# Fitting a nanobody to the edge of a FeoA strand

How does a binder grip a site that mixes exposed backbone, hydrophobic side chains and charges of both signs? Each polar group it buries needs a partner to replace water, and each nonpolar patch needs a matching shape. That is the problem posed by our target, a FeoA family protein from Halanaerobium.

The target sequence: MQLQKKLSLKNIPENSEAEILYVPEHSLLAPLGLRKGKKIKILSSQAWNGPLVVEIEGRQIALAKDIAKDILVRHEVLTHAAI

The starting nanobody: EVQLVESGGGLVQPGGSLRLSCAASGRTSSDLEEAWFRQAPGQEREFVAGILLGGGRPLYADSVRGRFTNSRDNSKNTLYLQMNSLRAEDTAVYYCAAAQIVLVDGPPSERQFAYWGQGTLVTVSS

Computed backbone of the complex, before any changes:
């Protein structure tokens, strides 16, 4: 069973994937692949309040959390059944 | 509102060493990616070193690899560049720069960096 939520990218768990729904205006975001409809994976969310490290279209990108908070995503929550 | 202040530049003989510091202050400066760039007279500004992707990707320009060591003290919000075995071609103004968004697919472009210090001059001359 798959549940989808609309969330800020900043709050997506490490090693999760999400689909981008909204990206604020910023000259660097779209060229790097941060566009509506694209898939994004969270590689690392630094415990010391550092940048969010993500992967999109095979590229690794560090995002300040101030930027990430304004990117809205659809988060696919995969519930693993205890079997 | 990020402020970057470089220090430690000066005149040094070939083969000498210098240590540069970049102190960062302001809101959210700890969640920015920081790097060193340099600009020699009449040249384009070039990437020198960075500890990128939240610390997971240390990167050096080919021209400085093995001679320069980049490190960061997160508790002091300070980036350091230890420069050893200095050569005349290392003469430049060295800049600390910070970015909210960094793609590491080769040397980072200066275009990715929105915040810059004033620069500190390093002169390597006999």

Residues are numbered sequentially along each chain, not by an antibody scheme. Initially, the binder's CDR3 loop runs alongside a target strand, with Gln100, Val102 and Val104 making backbone hydrogen bonds to target Ala64, Ala62 and Gln60. CDR1 and CDR2 pack nearby.

Every structure here is modelled, and every effect on binding is a computed verdict on that model, not a measurement. Each design adds one binder mutation to the parent, the best design so far.

## 1. Val102Ile

What does Val102Ile do in the middle of CDR3? Computed binding goes down. Valine pairs its backbone with target Ala62, whereas the isoleucine design cannot be placed reliably on the target. The extra carbon may crowd the pairing, but there are no trustworthy contacts to confirm this.

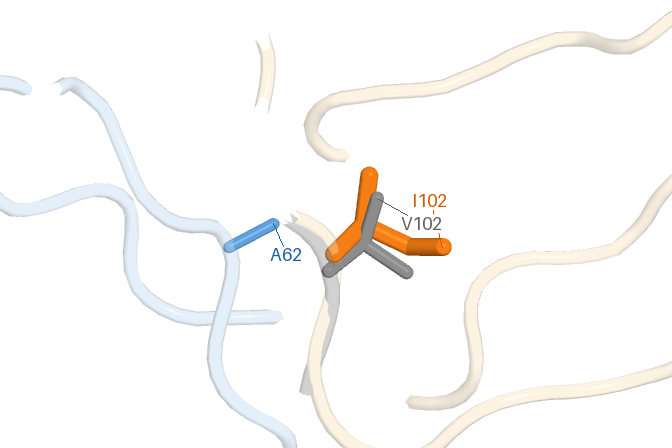
Val102Ile beside target Ala62, with the old side chain gray, the new one orange and the target blue. Here and below, any dashes link polar atoms that lie close in one sampled model; only those that persist from model to model count as bonds in the text.

## 2. Gly54Tyr

How does Gly54Tyr, which adds a ring to CDR2, fare? It underperforms in silico. Glycine only grazes target Gln46, Pro51 and Val53, and with tyrosine no dependable binding arrangement emerges. Perhaps the ring lacks room, or the loop needs glycine's flexibility.

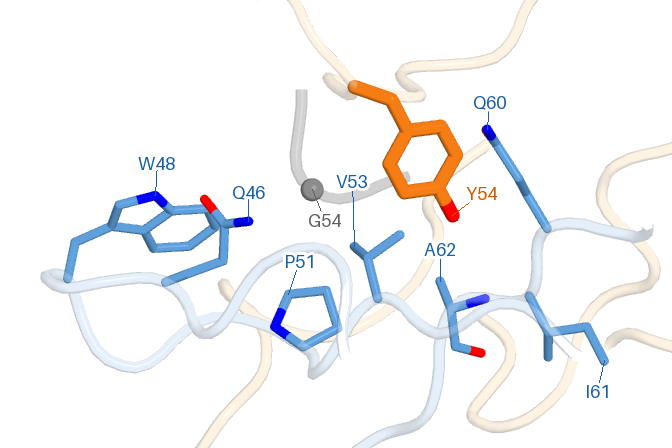
Gly54Tyr laid onto the parent's pose, near target Gln46, Trp48, Pro51 and Val53.

## 3. Asp31Ser

What happens when Asp31Ser removes a charge from CDR1? Computed binding goes up, and this design becomes the parent. Serine keeps aspartate's packing against target Gly50 and Ala64 and its hydrogen bond to the Lys65 backbone, while adding packing on Lys65. Binder Ser30 and Gln100 gain hydrogen bonds to the target's Asn49 backbone and Asp66, respectively. A neutral side chain plausibly sits more comfortably near that acidic Asp66.

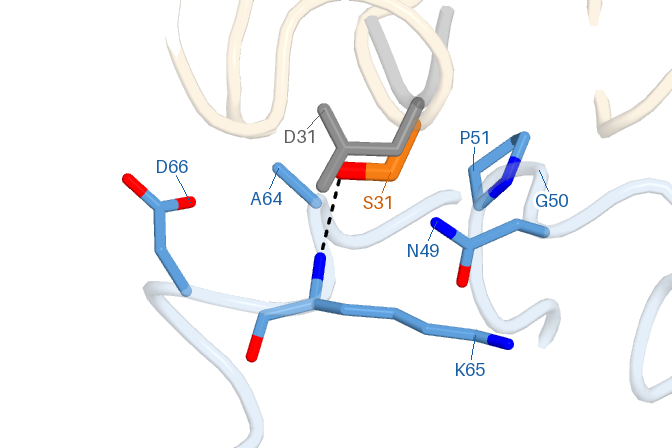
Asp31Ser among target Asn49, Gly50, Ala64, Lys65 and Asp66.

## 4. Ser31Phe

And if Ser31Phe makes the same position aromatic? The design is inferior by the score. Phenylalanine holds none of serine's contacts with target Gly50, Ala64 and Lys65, and the binder shifts, bringing its Leu32 against target Pro51 and Ala62. The ring seems too big for serine's niche.

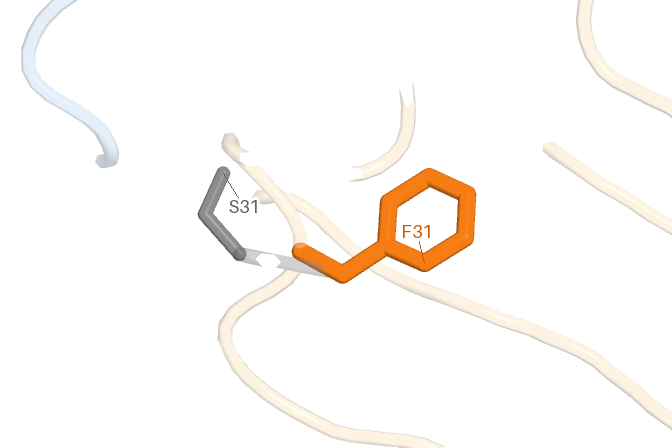
Ser31Phe, with the parent laid onto the new pose and no target residue close enough to draw.

## 5. Glu33Asp

Does shortening a CDR1 acid through Glu33Asp matter? Yes, computed binding falls. Glutamate rests against target Pro51 and Ala62, while aspartate hardly reaches either. The likely cost is keeping a charge beside nonpolar residues while giving up the packing.

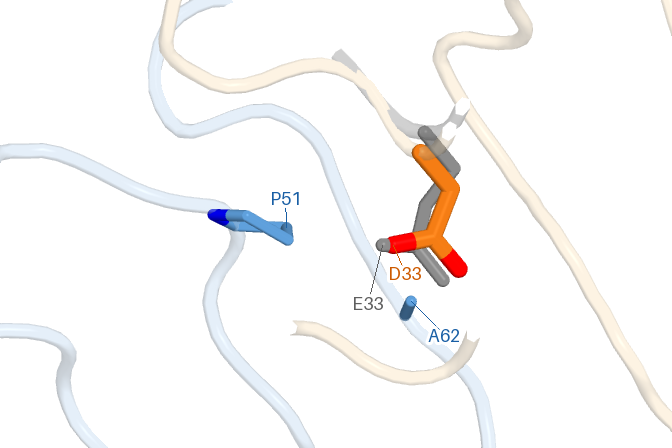
Glu33Asp beside target Pro51 and Ala62.

## 6. Glu33Asn

What about a short amide there, Glu33Asn? It outperforms the parent in silico and is carried forward. Asparagine retains the packing on target Pro51 and Ala62 and adds a hydrogen bond to the Ala62 backbone. Binder Ser30 and Ser31 lose some contacts, but Val104 regains its backbone pairing with target Gln60 and packs on Gln60 and Ile61. Since aspartate is nearly the same size, the advantage probably comes from the neutral amide, which can donate a hydrogen bond.

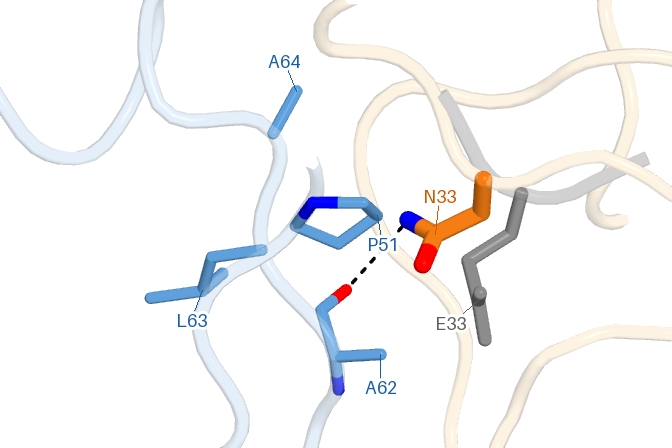
Glu33Asn with target Pro51, Ala62, Leu63 and Ala64.

## 7. Leu53Trp

How does CDR2 respond to Leu53Trp? The design is superior by the score and becomes the parent. By now leucine only brushes target Ser44 and Gln46, and tryptophan likewise only brushes Val53, so direct packing explains little.

The benefit may come from the loops resettling. Binder Leu52 gains contact with target Pro51, binder Ile101 with target Leu28, and the binder's Gly55 backbone bonds to target Gln60. In exchange, Asn33 loses its packing on target Pro51 and its bond to Ala62.

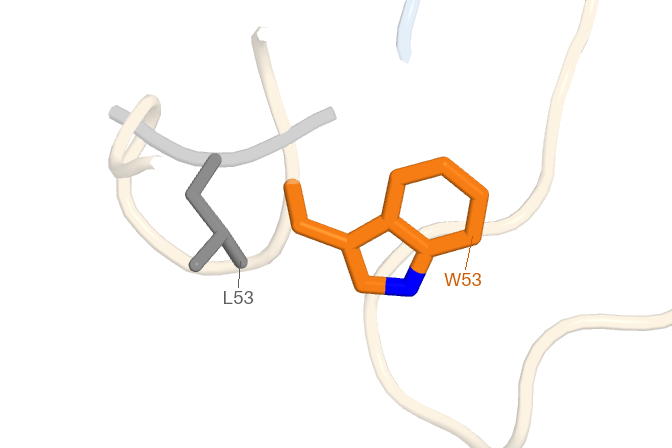
Leu53Trp, with no target residue near enough to draw.

## 8. Gly55Met

What follows when Gly55Met puts a flexible side chain on CDR2? Computed binding drops. Glycine's backbone bond to target Gln60 gives way to packing on target Leu43, and binder Asp105 loses its packing on target Arg59 and its bond to the Gln60 backbone. The new hydrophobic contact apparently does not repay those losses.

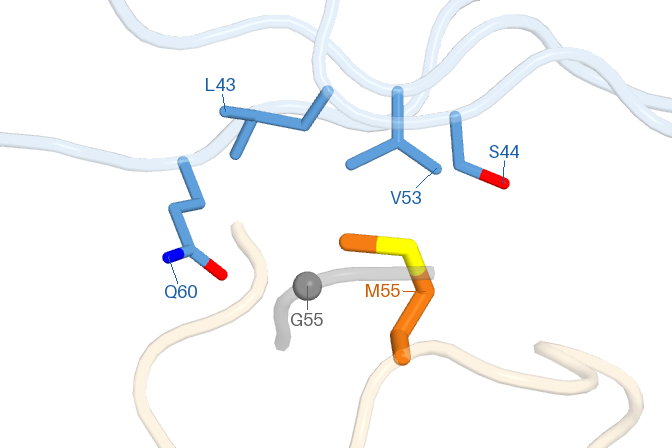
Gly55Met near target Leu43, Ser44, Val53 and Gln60.

## 9. Leu103Ile

Does CDR3 notice the swap of isomers in Leu103Ile? It does, and the design underperforms in silico. Both side chains lie against target Leu32 and Arg59, so the local contacts offer no explanation. Binder Gly55 loses its bond to target Gln60, which suggests a subtle change in seating.

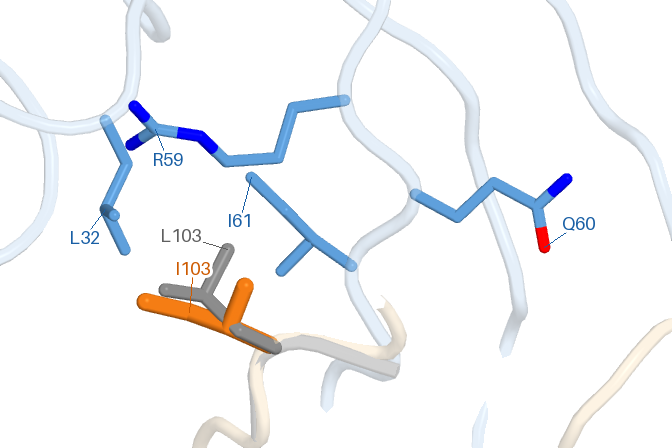
Leu103Ile with target Leu32, Arg59, Gln60 and Ile61.

## 10. Leu103Ala

Where does trimming that side chain with Leu103Ala lead? Computed binding goes down sharply. Alanine scarcely reaches target Leu32 and Arg59, and the binder's neighbouring Val104 and Asp105 lose, respectively, packing on target Ile61 and a bond to Gln60. Leucine's nonpolar bulk probably anchors this end of the loop.

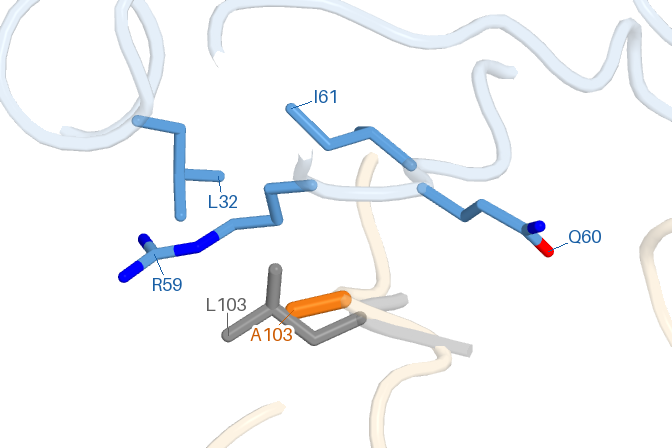
Leu103Ala facing target Leu32, Arg59, Gln60 and Ile61.

## 11. Leu52Arg

What does Leu52Arg, a positive charge in CDR2, bring? The design is far inferior by the score. Leucine sits against target Gln46 and Pro51, whereas arginine merely skims Trp48. Binder Asp105 also loses its packing on target Arg59 and Gln60. A compact hydrocarbon likely suits the proline ring better than a long, strongly hydrated side chain.

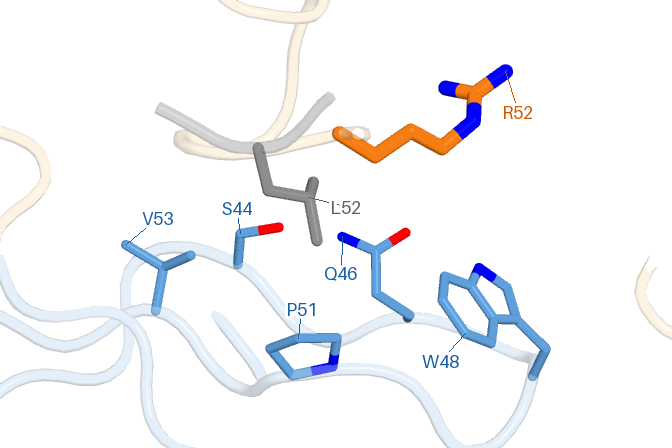
Leu52Arg near target Gln46, Trp48 and Pro51.

## 12. Gln100Val

How does Gln100Val, a nonpolar substitution in CDR3, compare? It underperforms badly in silico. The backbone bond to target Ala64 and the packing on Ile67 survive, but glutamine's bond to Asp66 and its packing on Ala64 disappear. Binder Leu52 also loses its contacts. Valine appears to lack both the reach and the polar tip this spot favors.

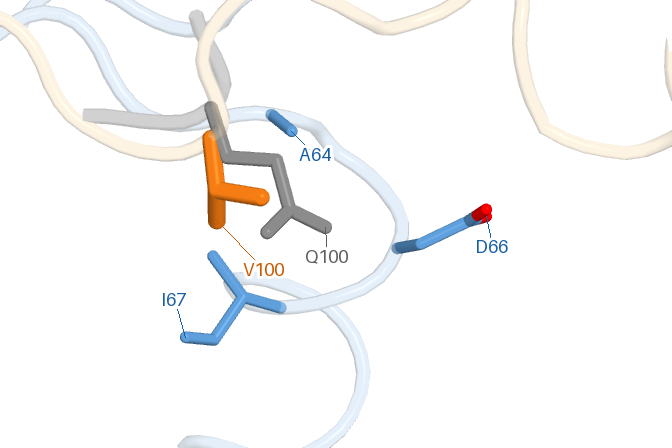
Gln100Val beside target Ala64, Asp66 and Ile67.

## 13. Gln100Glu

What if Gln100Glu keeps the shape and changes the charge? Computed binding falls steeply. Glutamate retains the backbone pairing with target Ala64 and finds a hydrogen bond to target His26, but loses the one to Asp66. Replacing a donor with a carboxylate near another acid is the probable penalty.

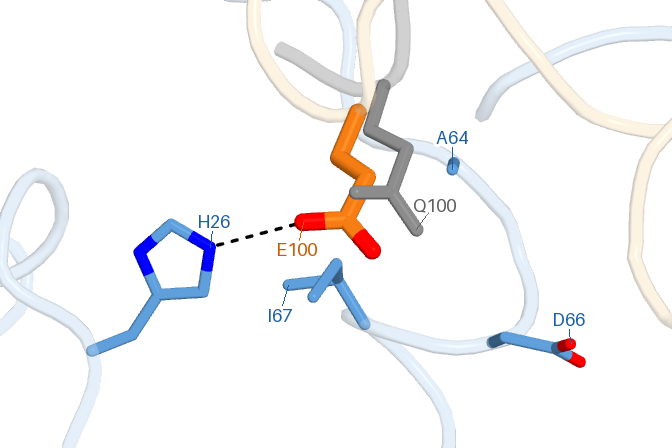
Gln100Glu with target His26, Ala64, Asp66 and Ile67.

## 14. Gly56Arg

What comes of Gly56Arg in CDR2? By the score, it is inferior to the parent. Glycine lightly touches target Ser44 and Val53, and arginine makes only glancing contact with Leu43. Binder Leu52 and Gly55 lose their holds on the target, so the mutation may unsettle the loop for little return.

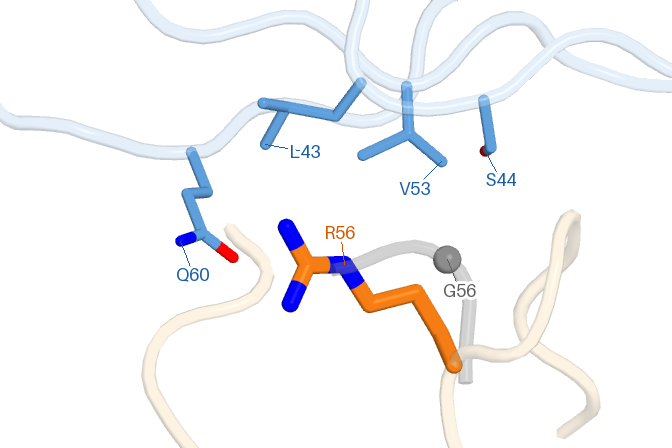
Gly56Arg near target Leu43, Ser44, Val53 and Gln60.

## 15. Gly55Leu

How does a branched hydrocarbon, Gly55Leu, do in the same loop? Computed binding declines. Leucine nestles against target Leu43 and Val53, but glycine's backbone bond to Gln60 is gone. As with methionine, added packing seems worth less than the backbone arrangement glycine allows.

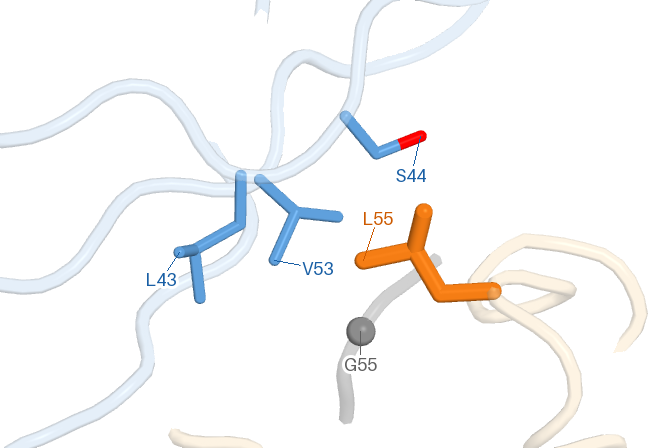
Gly55Leu with target Leu43, Ser44 and Val53, the parent laid onto the new pose.

## 16. Gly56Pro

What is the effect of stiffening CDR2 with Gly56Pro? The design underperforms in silico. Glycine's faint contacts with target Ser44 and Val53 are replaced by nothing lasting. Binder Leu52 leaves target Gln46, and Gly55 loses its bond to target Gln60. Taken with the arginine result, this suggests the loop benefits from glycine's freedom.

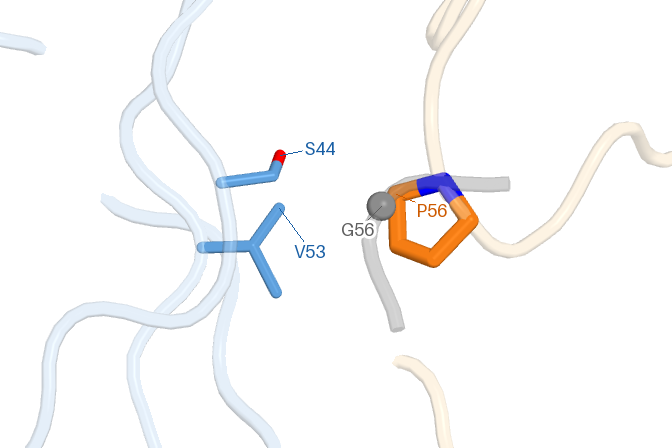
Gly56Pro beside target Ser44 and Val53.

## 17. Ser31Asp

With its surroundings changed, what does the reversion Ser31Asp do? Computed binding goes down by a wide margin. Serine here packs only on target Ala64, while aspartate also packs on Lys65 and bonds to the backbones of Lys65 and Asp66. Yet it places its negative charge close to target Asp66, and that repulsion plausibly outweighs the extra contacts.

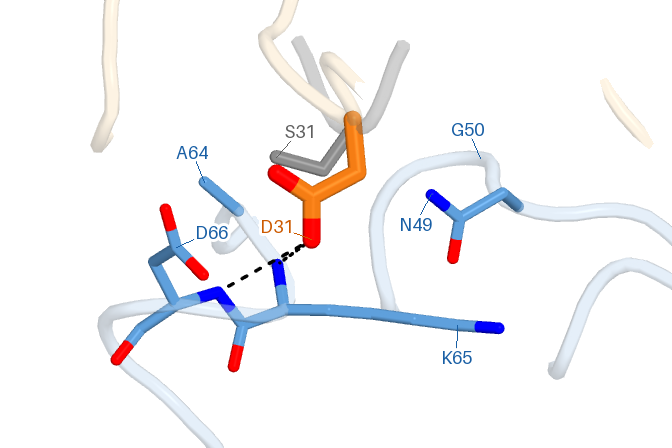
Ser31Asp among target Asn49, Gly50, Ala64, Lys65 and Asp66.

## What the target asks of a binder

The best design is the seventh, combining Asp31Ser, Glu33Asn and Leu53Trp. It far outperforms the starting nanobody in silico, and its interface is predicted with confidence.

Its sequence: EVQLVESGGGLVQPGGSLRLSCAASGRTSSSLNEAWFRQAPGQEREFVAGILWGGGRPLYADSVRGRFTNSRDNSKNTLYLQMNSLRAEDTAVYYCAAAQIVLVDGPPSERQFAYWGQGTLVTVSS

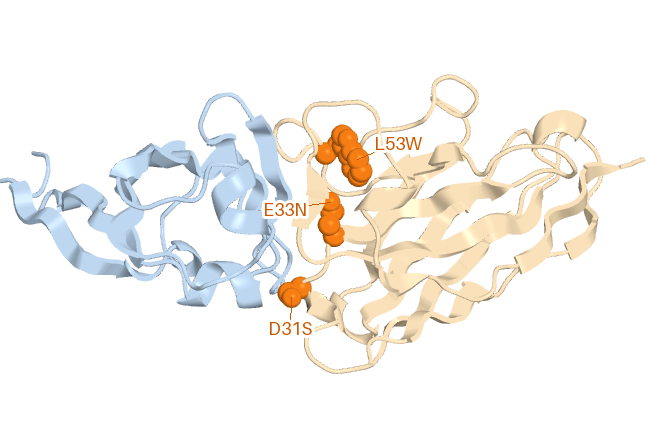
The final complex, with the target pale blue, the binder pale orange and the side chains changed from the start as orange spheres.

The predictions favor a CDR3 that pairs with the target's backbone through Gln100, Val102 and Val104. They prefer a long, neutral hydrogen-bond donor at binder position 100, facing target Asp66, valine over isoleucine at 102, and leucine's bulk and shape at 103, against target Leu32 and Arg59.

In CDR1 they favor small, neutral, polar side chains: serine at 31 and asparagine at 33. In CDR2 they favor a hydrophobic Leu52 against target Pro51, tryptophan at 53, perhaps acting indirectly, and glycines at 54 through 56.

They argue against acids at binder positions 31, 33 and 100, a ring at 31, and trading the CDR2 glycines for side chains. In these models, a new contact is a poor bargain when it brings like charges together or costs a loop its fit.